Target, a Cro/C1-type HTH DNA-binding domain protein from Olsenella: MGTRTAKRGHGMDIGRAIRDKAREAGVTQAELCRATGLSDGYMSMLMNSKIDDPQVKKVHAIAHAMGCTVDELIALAERYGG

Starting design, an 82-residue minibinder: SEEAEELELAALGFTLEEALEGQKDWYIETFEYLIRRFRRRGRRRLLRRARRYLRRIRRASLSEFKRMLPELVRFMIRNRNA

The predicted pose of the binder on its target:
């Protein structure tokens, strides 16, 4: 089992953090998929908060594509968990 | 391929339809955000274009929405900082 980076319903919503950060940065889902190699479907489900425990490597690649760090995403995700 | 993506999604417990619906919802939310931003910044032509795109997205079937994606991506990239 990999490192847990986010959980929906336990004070963190990493999917929402990614969704909102991408919107703020003006980065499209298509750009994220191209930069990370993740499929459109996986990205959609992740950003819609349907993936409970995404692999940390994937979250890191997404953060990098958006110009932020995993720590910044986690901080944002914690704010959405309340 | 679409068939490979469908198998990947099924393994995770999702359908192609759910993934497309999630993607469409993200674009609806994103164009609502852009409309607020363009209105706030006085970008009148972009505001009208974003409003037109939002109406088109909302009215579209999932297959129609999928065909709109390249156009939506180009609009977002071109106006990322507007």
């Amino acid at each position: 089992m990999g490192t847990r980076t986010a959980k929906r319903g336990h004070g963190m919503d990493i999917g929402r953090a990614i969704r909102d950060k991408a919107r703020e940065a003006g980065v499209t889902q298509a750009e994220l998929c191209r930069a990370t190699g993740l499929s459109d479907g996986y990205m959609s489900m992740l950003m819609n908060s349907k993936i409970d425990d995404p692999q940390v490597k994937k979250v890191h690649a997404i953060a990098h594509a958006m110009g932020c760090t995993v720590d910044e995403l986690i901080a944002l995700a914690e704010r959405y968990g309340g | 391929s679409e068939e490979a993506e469908e198998l990947e999604l099924a393994a995770l417990g999702f359908t192609l339809e759910e993934a497309l619906e999630g993607q469409k919802d993200w674009y609806i939310e994103t164009f609502e955000y852009l409309i607020r931003r363009f209105r706030r910044r006085g970008r009148r032509r972009l505001l009208r274009r974003a409003r037109r795109y939002l109406r088109r997205i909302r009215r579209a079937s999932l297959s129609e929405f999928k065909r709109m994606l390249p156009e939506l991506v180009r609009f977002m990239i071109r106006n990322r900082n507007a």

The site was largely helical. The binder's first helix lay against target Ser39, Gly41 and Tyr42, and the following loop met target Met45, Lys50 and Ile51. Its second helix ran past target Ser44, Met47, Arg19 and Arg23, while its fourth helix and tail reached target Gly26, Thr28 and Glu31.

All structures and binding changes were computed by a predictive model, and none was measured in the lab. Each trial mutated the best binder so far, called the parent.

## Trial 1

Glutamate 18 to aspartate, tryptophan 26 to phenylalanine and methionine 76 to glutamine were together predicted to be helpful. In the second helix, the shorter Asp18 settled against target Met45, which glutamate had only grazed. Phe26 kept tryptophan's contacts with target Arg19 and Met47 but gave up Thr28 and Gln29, suggesting that a single ring sufficed. Gln76, like methionine, rested on target Thr28. This variant became the parent.

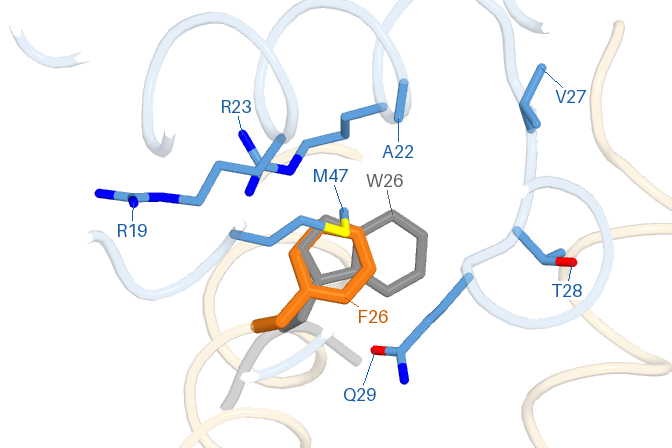
Tryptophan 26 to phenylalanine, with the old side chain gray, the new one orange, and target residues, including Arg19 and Met47, blue. These views use one predicted model apiece and draw its polar contacts as dashes; the text counts only contacts that most of the models share.

## Trial 2

Glutamate 5 to alanine with aspartate 18 to asparagine scored far below the parent and was dropped. The model could not place this binder reliably. Alanine lacked the group that had hydrogen-bonded to the backbone of target Gly41, and asparagine removed a charge beside target Met45; either might have mattered.

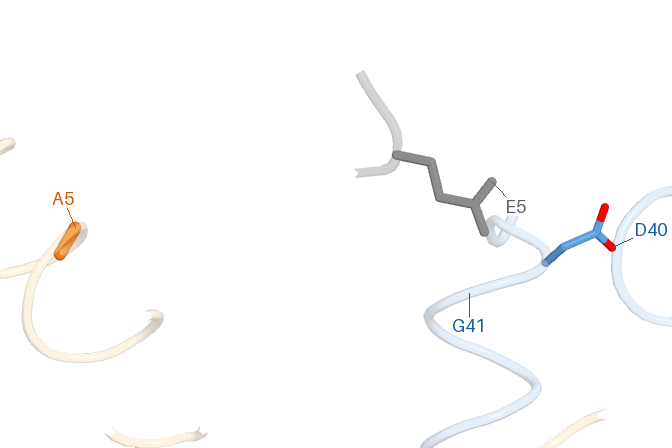
Glutamate 5 to alanine, laid onto the parent's pose by target Asp40 and Gly41.

## Trial 3

Leucine 12 to glutamine, phenylalanine 14 to arginine and arginine 80 to glutamate were predicted to be very harmful, and the parent stayed. No dependable pose emerged. Polar side chains probably suited target Tyr42 and Met45 less than the hydrophobic originals, and Glu80 put an acid where arginine had paired with target Glu31.

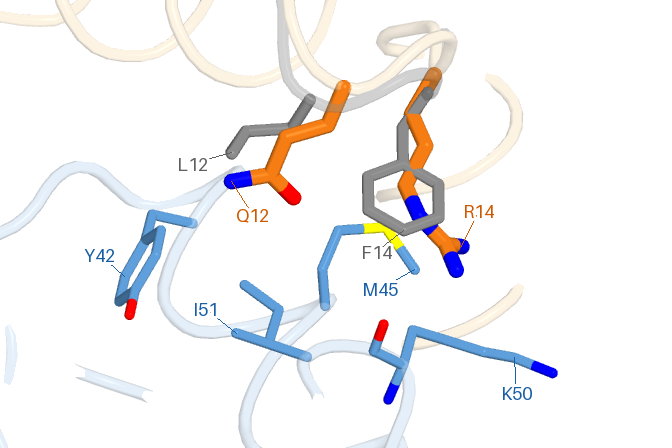
Phenylalanine 14 to arginine and leucine 12 to glutamine, overlaid on the parent's pose near target Tyr42, Met45 and Lys50.

## Trial 4

Phenylalanine 14 to tyrosine, glutamine 23 to arginine and threonine 30 to isoleucine scored above the parent and were carried forward. Tyr14, in the loop, kept the ring against target Met45 and Lys50 and added a hydrogen bond to the Lys50 backbone. Binder Arg23 preserved glutamine's contacts with target Gln29 and Ser44. Ile30 leaned on target Arg23, whose long aliphatic stem can suit a hydrophobic neighbor. No single mutation could be credited.

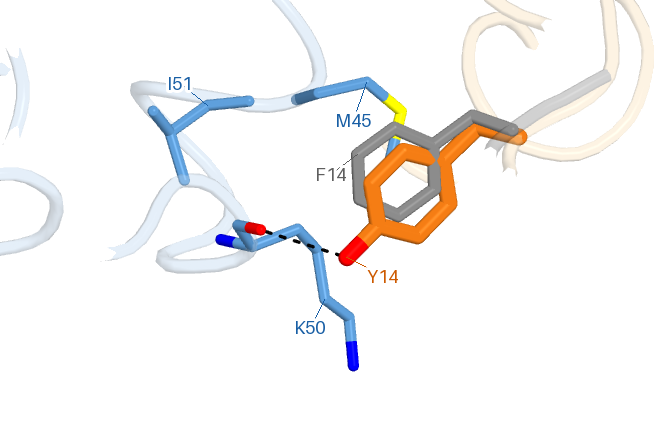
Phenylalanine 14 to tyrosine beside target Met45, Lys50 and Ile51.

## Trial 5

With glutamate 5 to glutamine, phenylalanine 26 to glutamine and glutamate 29 to methionine, the binder was predicted to bind far more weakly and was set aside. Gln5 still bonded to target Gly41, so the damage more likely lay elsewhere. Gln26 traded packing against target Arg19 and Met47 for a hydrogen bond to the target Ser44 backbone. Met29 touched target Arg19 but could not replace the salt bridges to it and target Arg23.

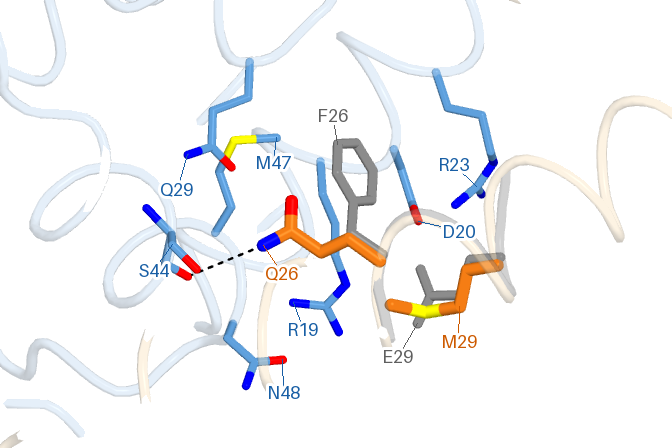
Phenylalanine 26 to glutamine and glutamate 29 to methionine, near target Arg19, Arg23, Ser44 and Met47.

## Trial 6

With glycine 22 to alanine and valine 73 to aspartate, the binder was predicted to bind more tightly, and it became the parent. The new methyl of Ala22 filled space against target Ser44 and Asn48, and may also have steadied the helix. Asp73 reached target Thr28, whereas valine had made no lasting contact. Binder Arg23 exchanged its hydrogen bond with target Ser44 for a salt bridge to target Asp40.

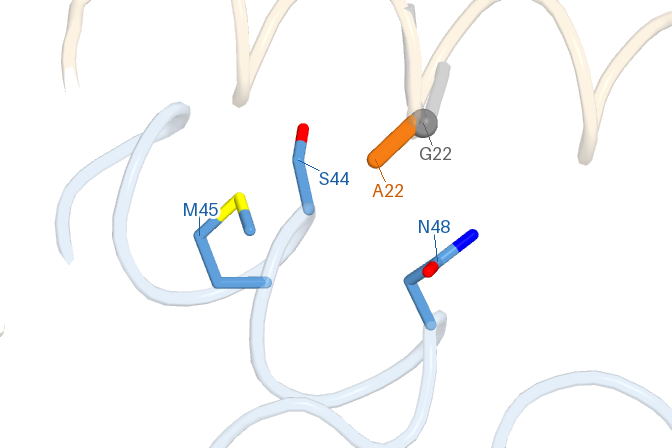
Glycine 22 to alanine next to target Ser44, Met45 and Asn48.

## Trial 7

Tyrosine 14 to phenylalanine, glutamate 29 to alanine and isoleucine 30 to leucine scored below the parent and were not kept. Phe14 and Leu30 retained their packing, though the hydrogen bond to target Lys50 disappeared. Ala29 lost both salt bridges to the target arginines, plausibly the larger cost.

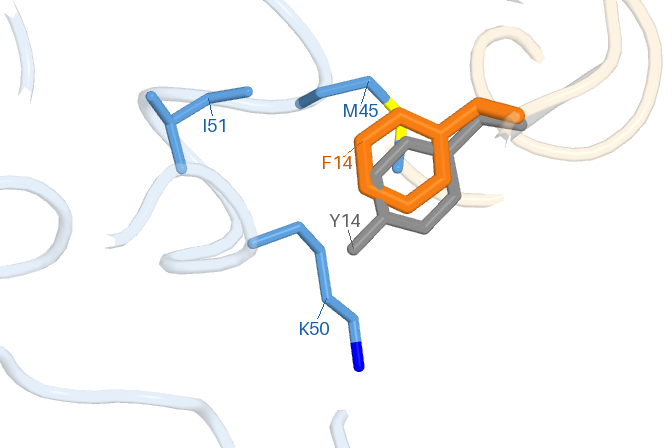
Tyrosine 14 to phenylalanine near target Met45, Lys50 and Ile51.

## Trial 8

Leucine 9 to phenylalanine with leucine 12 to glutamine was predicted to be harmful and was discarded. Phe9 still covered target Gly41, but Gln12 let go of target Tyr42. Binder Glu5 and Glu8 also lost their hydrogen bonds, as though a bulkier ring or a missing hydrophobic contact had unseated the first helix.

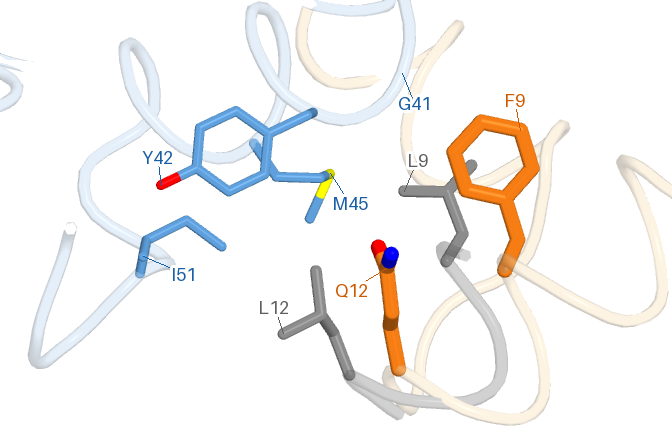
Leucine 9 to phenylalanine and leucine 12 to glutamine, by target Gly41 and Tyr42.

## Trial 9

Aspartate 18 to methionine and arginine 37 to histidine scored far below the parent, which was retained. The complex had no trustworthy pose. Asp18 had rested on target Met45 and Arg37 had only brushed target Glu24, modest contacts that did not explain so large a drop.

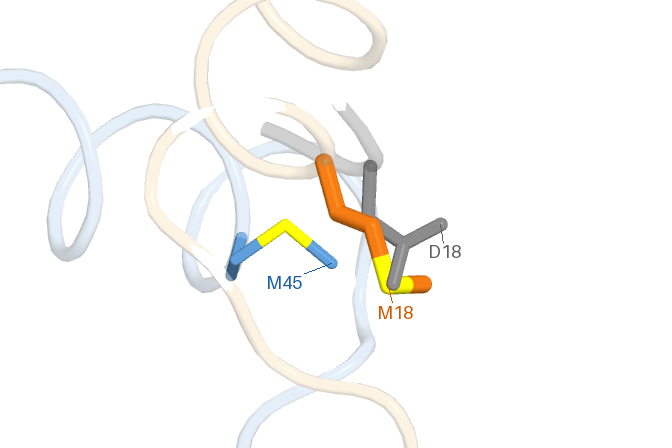
Aspartate 18 to methionine, laid onto the parent's pose beside target Met45.

## Trial 10

Glutamate 5 to proline, alanine 19 to lysine and arginine 80 to glutamate were predicted to be very harmful and went no further. Docking became uncertain. Proline could not supply the hydrogen bond to target Gly41, lysine probably crowded alanine's spot against target Gly41 and Met45, and Glu80 risked repelling target Glu31.

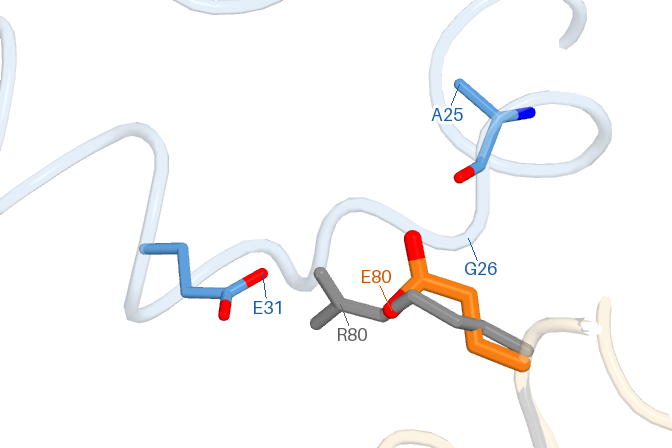
Arginine 80 to glutamate, overlaid on the parent's pose near target Gly26 and Glu31.

## Trial 11

Glutamate 5 to aspartate with tyrosine 14 to phenylalanine was predicted to be harmless, scoring about level with the parent, which stayed. Asp5 kept the hydrogen bond to target Gly41. Phe14 lost the one to target Lys50 but held its packing, so the ring seemed more important than the hydroxyl. This pointed to position 29 or 30 in trial 7.

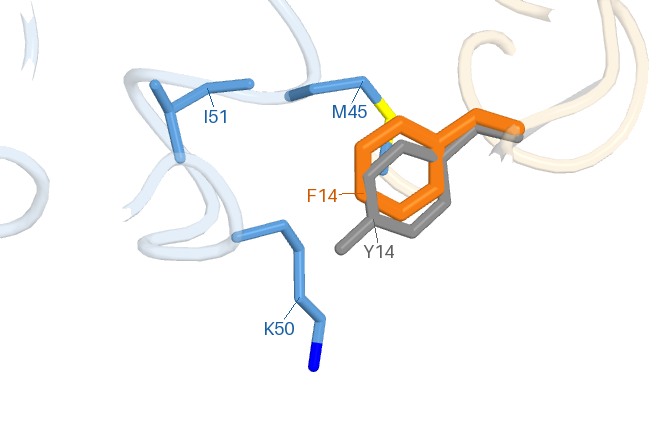
Tyrosine 14 to phenylalanine, with target Met45, Lys50 and Ile51.

## Trial 12

Tyrosine 14 to alanine, arginine 23 to asparagine and phenylalanine 26 to tyrosine scored far below the parent and were rejected. Ala14 still touched target Met45 but no longer reached target Lys50. Asn23 hydrogen-bonded to target Gln29 and Ser44 while forfeiting the Asp40 salt bridge. Tyr26 preserved phenylalanine's contacts, making the other two mutations likelier causes.

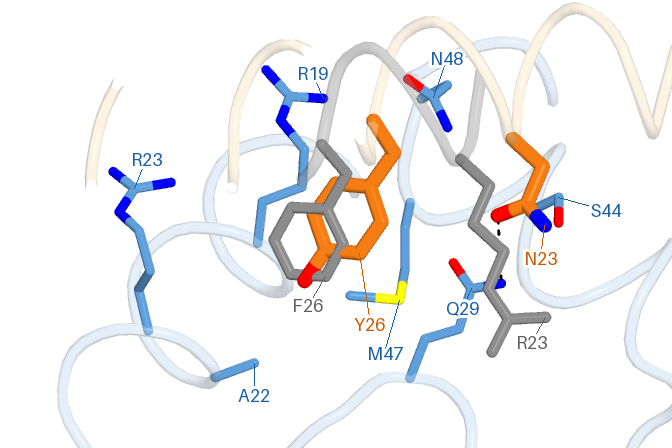
Phenylalanine 26 to tyrosine and arginine 23 to asparagine, among target Arg19, Gln29, Ser44 and Met47.

## Trial 13

After glutamate 8 to aspartate and tyrosine 27 to leucine, the binder was predicted to bind more weakly, so the parent remained. Asp8 appeared too short to keep the hydrogen bond to target Ser39. Leu27 lost only a glancing contact with target Gln29, though the ring might also have supported the binder's fold.

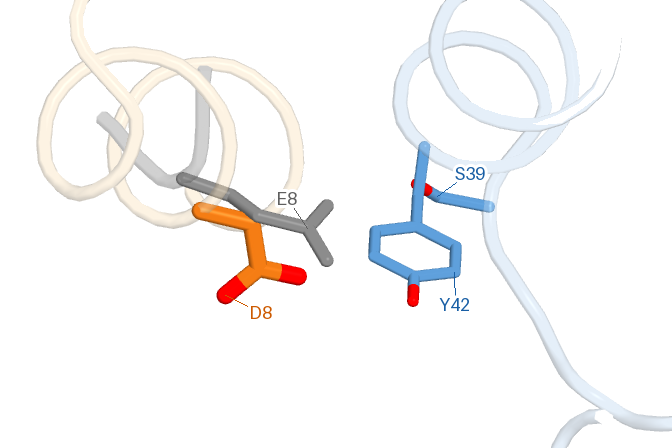
Glutamate 8 to aspartate near target Ser39 and Tyr42.

## Trial 14

Glutamate 8 to glutamine, arginine 23 to tyrosine and phenylalanine 26 to isoleucine were predicted to be very harmful and were left behind. No convincing pose was found. Tyrosine could not form a salt bridge with target Asp40, and branched isoleucine may have fitted target Arg19 and Met47 worse than a flat ring. Glutamine could in principle still bond to target Ser39.

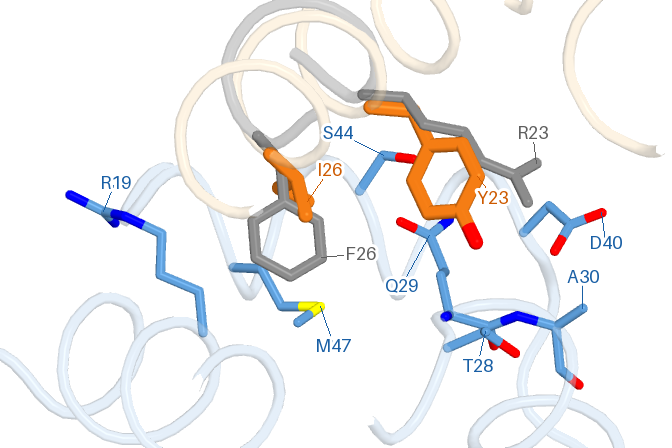
Arginine 23 to tyrosine and phenylalanine 26 to isoleucine, laid onto the parent's pose by target Arg19, Asp40 and Met47.

## Trial 15

Arginine 23 to serine, glutamate 29 to isoleucine and arginine 37 to lysine scored far below the parent and were dropped. Ser23 and Ile29 hardly reached the target, and their predecessors' salt bridges to target Asp40, Arg19 and Arg23 were gone. Lys37 made no stable contact. A new bridge from binder Glu8 to target Lys58 evidently did not compensate.

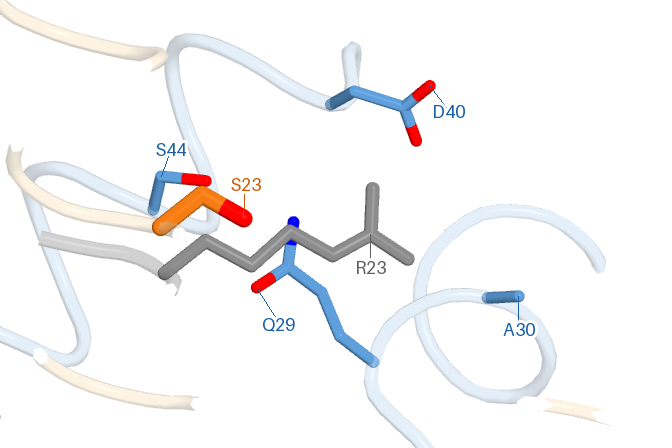
Arginine 23 to serine near target Gln29, Asp40 and Ser44.

## Trial 16

Alanine 22 to isoleucine, glutamate 29 to glutamine and tyrosine 33 to asparagine gave a binder predicted to bind far more weakly, and it was not kept. Ile22 shifted from target Ser44 toward Met45 and Lys50, while binder Asp18 and Ala19 lost target Met45, suggesting crowding. Neutral Gln29 gave up the arginine salt bridges, and Asn33 no longer reached target Glu24.

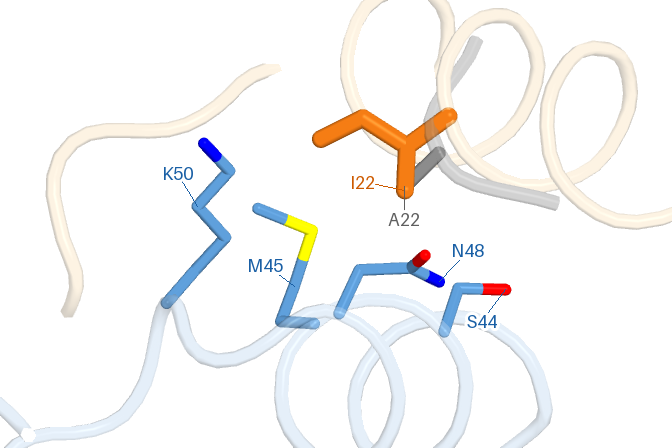
Alanine 22 to isoleucine among target Ser44, Met45, Asn48 and Lys50.

## Trial 17

Glutamate 5 to arginine with arginine 23 to tyrosine was predicted to be very harmful, leaving the parent in place. The pose was unresolved. Tyrosine again removed the charge facing target Asp40, and the long, positive Arg5 may have fitted poorly where glutamate had bonded to target Gly41.

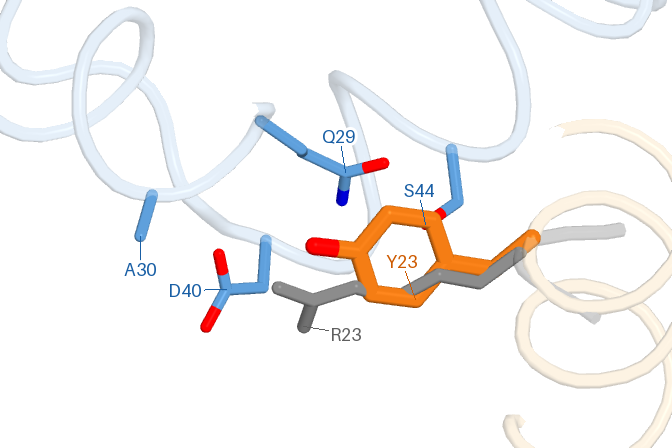
Arginine 23 to tyrosine, overlaid on the parent's pose near target Gln29 and Asp40.

## Trial 18

Aspartate 18 to glutamate, phenylalanine 26 to asparagine and arginine 80 to tryptophan scored below the parent and were discarded. Glu18 drew away from target Met45. Asn26 lost target Arg19 but kept Met47 and hydrogen-bonded to target Ser44 and Asn48, perhaps partly making up for the ring. Trp80 lay on target Ala25 and Gly26, without arginine's hydrogen bond or its salt bridge to target Glu31.

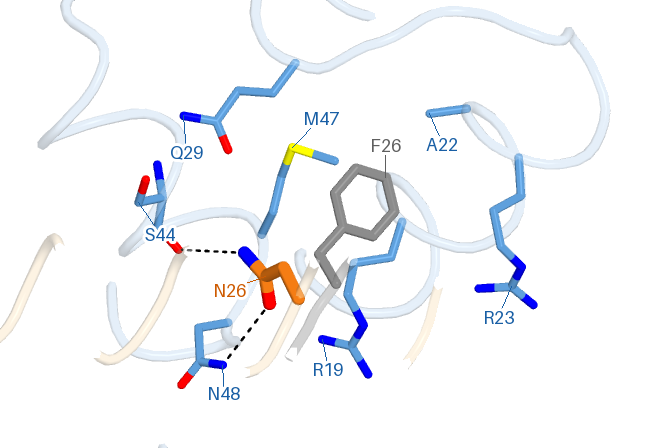
Phenylalanine 26 to asparagine by target Arg19, Ser44, Met47 and Asn48.

## What the predictions favor

The best design came from trial 6 and carried the mutations of trials 1, 4 and 6. It scored far above the start, with a confidently modelled interface.

Final design: SEEAEELELAALGYTLEDALEARKDFYIEIFEYLIRRFRRRGRRRLLRRARRYLRRIRRASLSEFKRMLPELDRFQIRNRNA

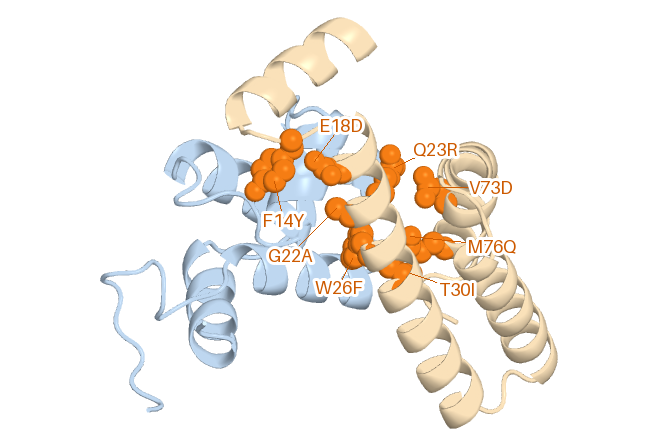
The final complex, with the target pale blue, the binder pale orange and side chains that differ from the start as orange spheres.

Mutations always came in groups, so preferences at single positions are inferences. In the binder's second helix, the predictions favor complementary charges: Glu29 facing target Arg19 and Arg23, and binder Arg23 facing target Asp40. Binder Arg80 does the same for target Glu31. They also favor aromatic rings at binder position 14, against target Met45 and Lys50, and at 26, against target Arg19 and Met47, with alanines at the close-fitting positions 19 and 22.

In the first helix, the favored pattern is an acid at 5 for the target Gly41 backbone, glutamate at 8 for target Ser39, and leucines at 9 and 12. Binder Asp18, Ile30 and Tyr33 extend the packing, while Asp73, Gln76 and Ile77 surround target Thr28.

The changes to avoid, each seen only in lower-scoring variants, are removing the parent's charge at 23, 29 or 80, enlarging the alanines at 19 and 22, losing the ring at 14 or 26, and making position 12 polar.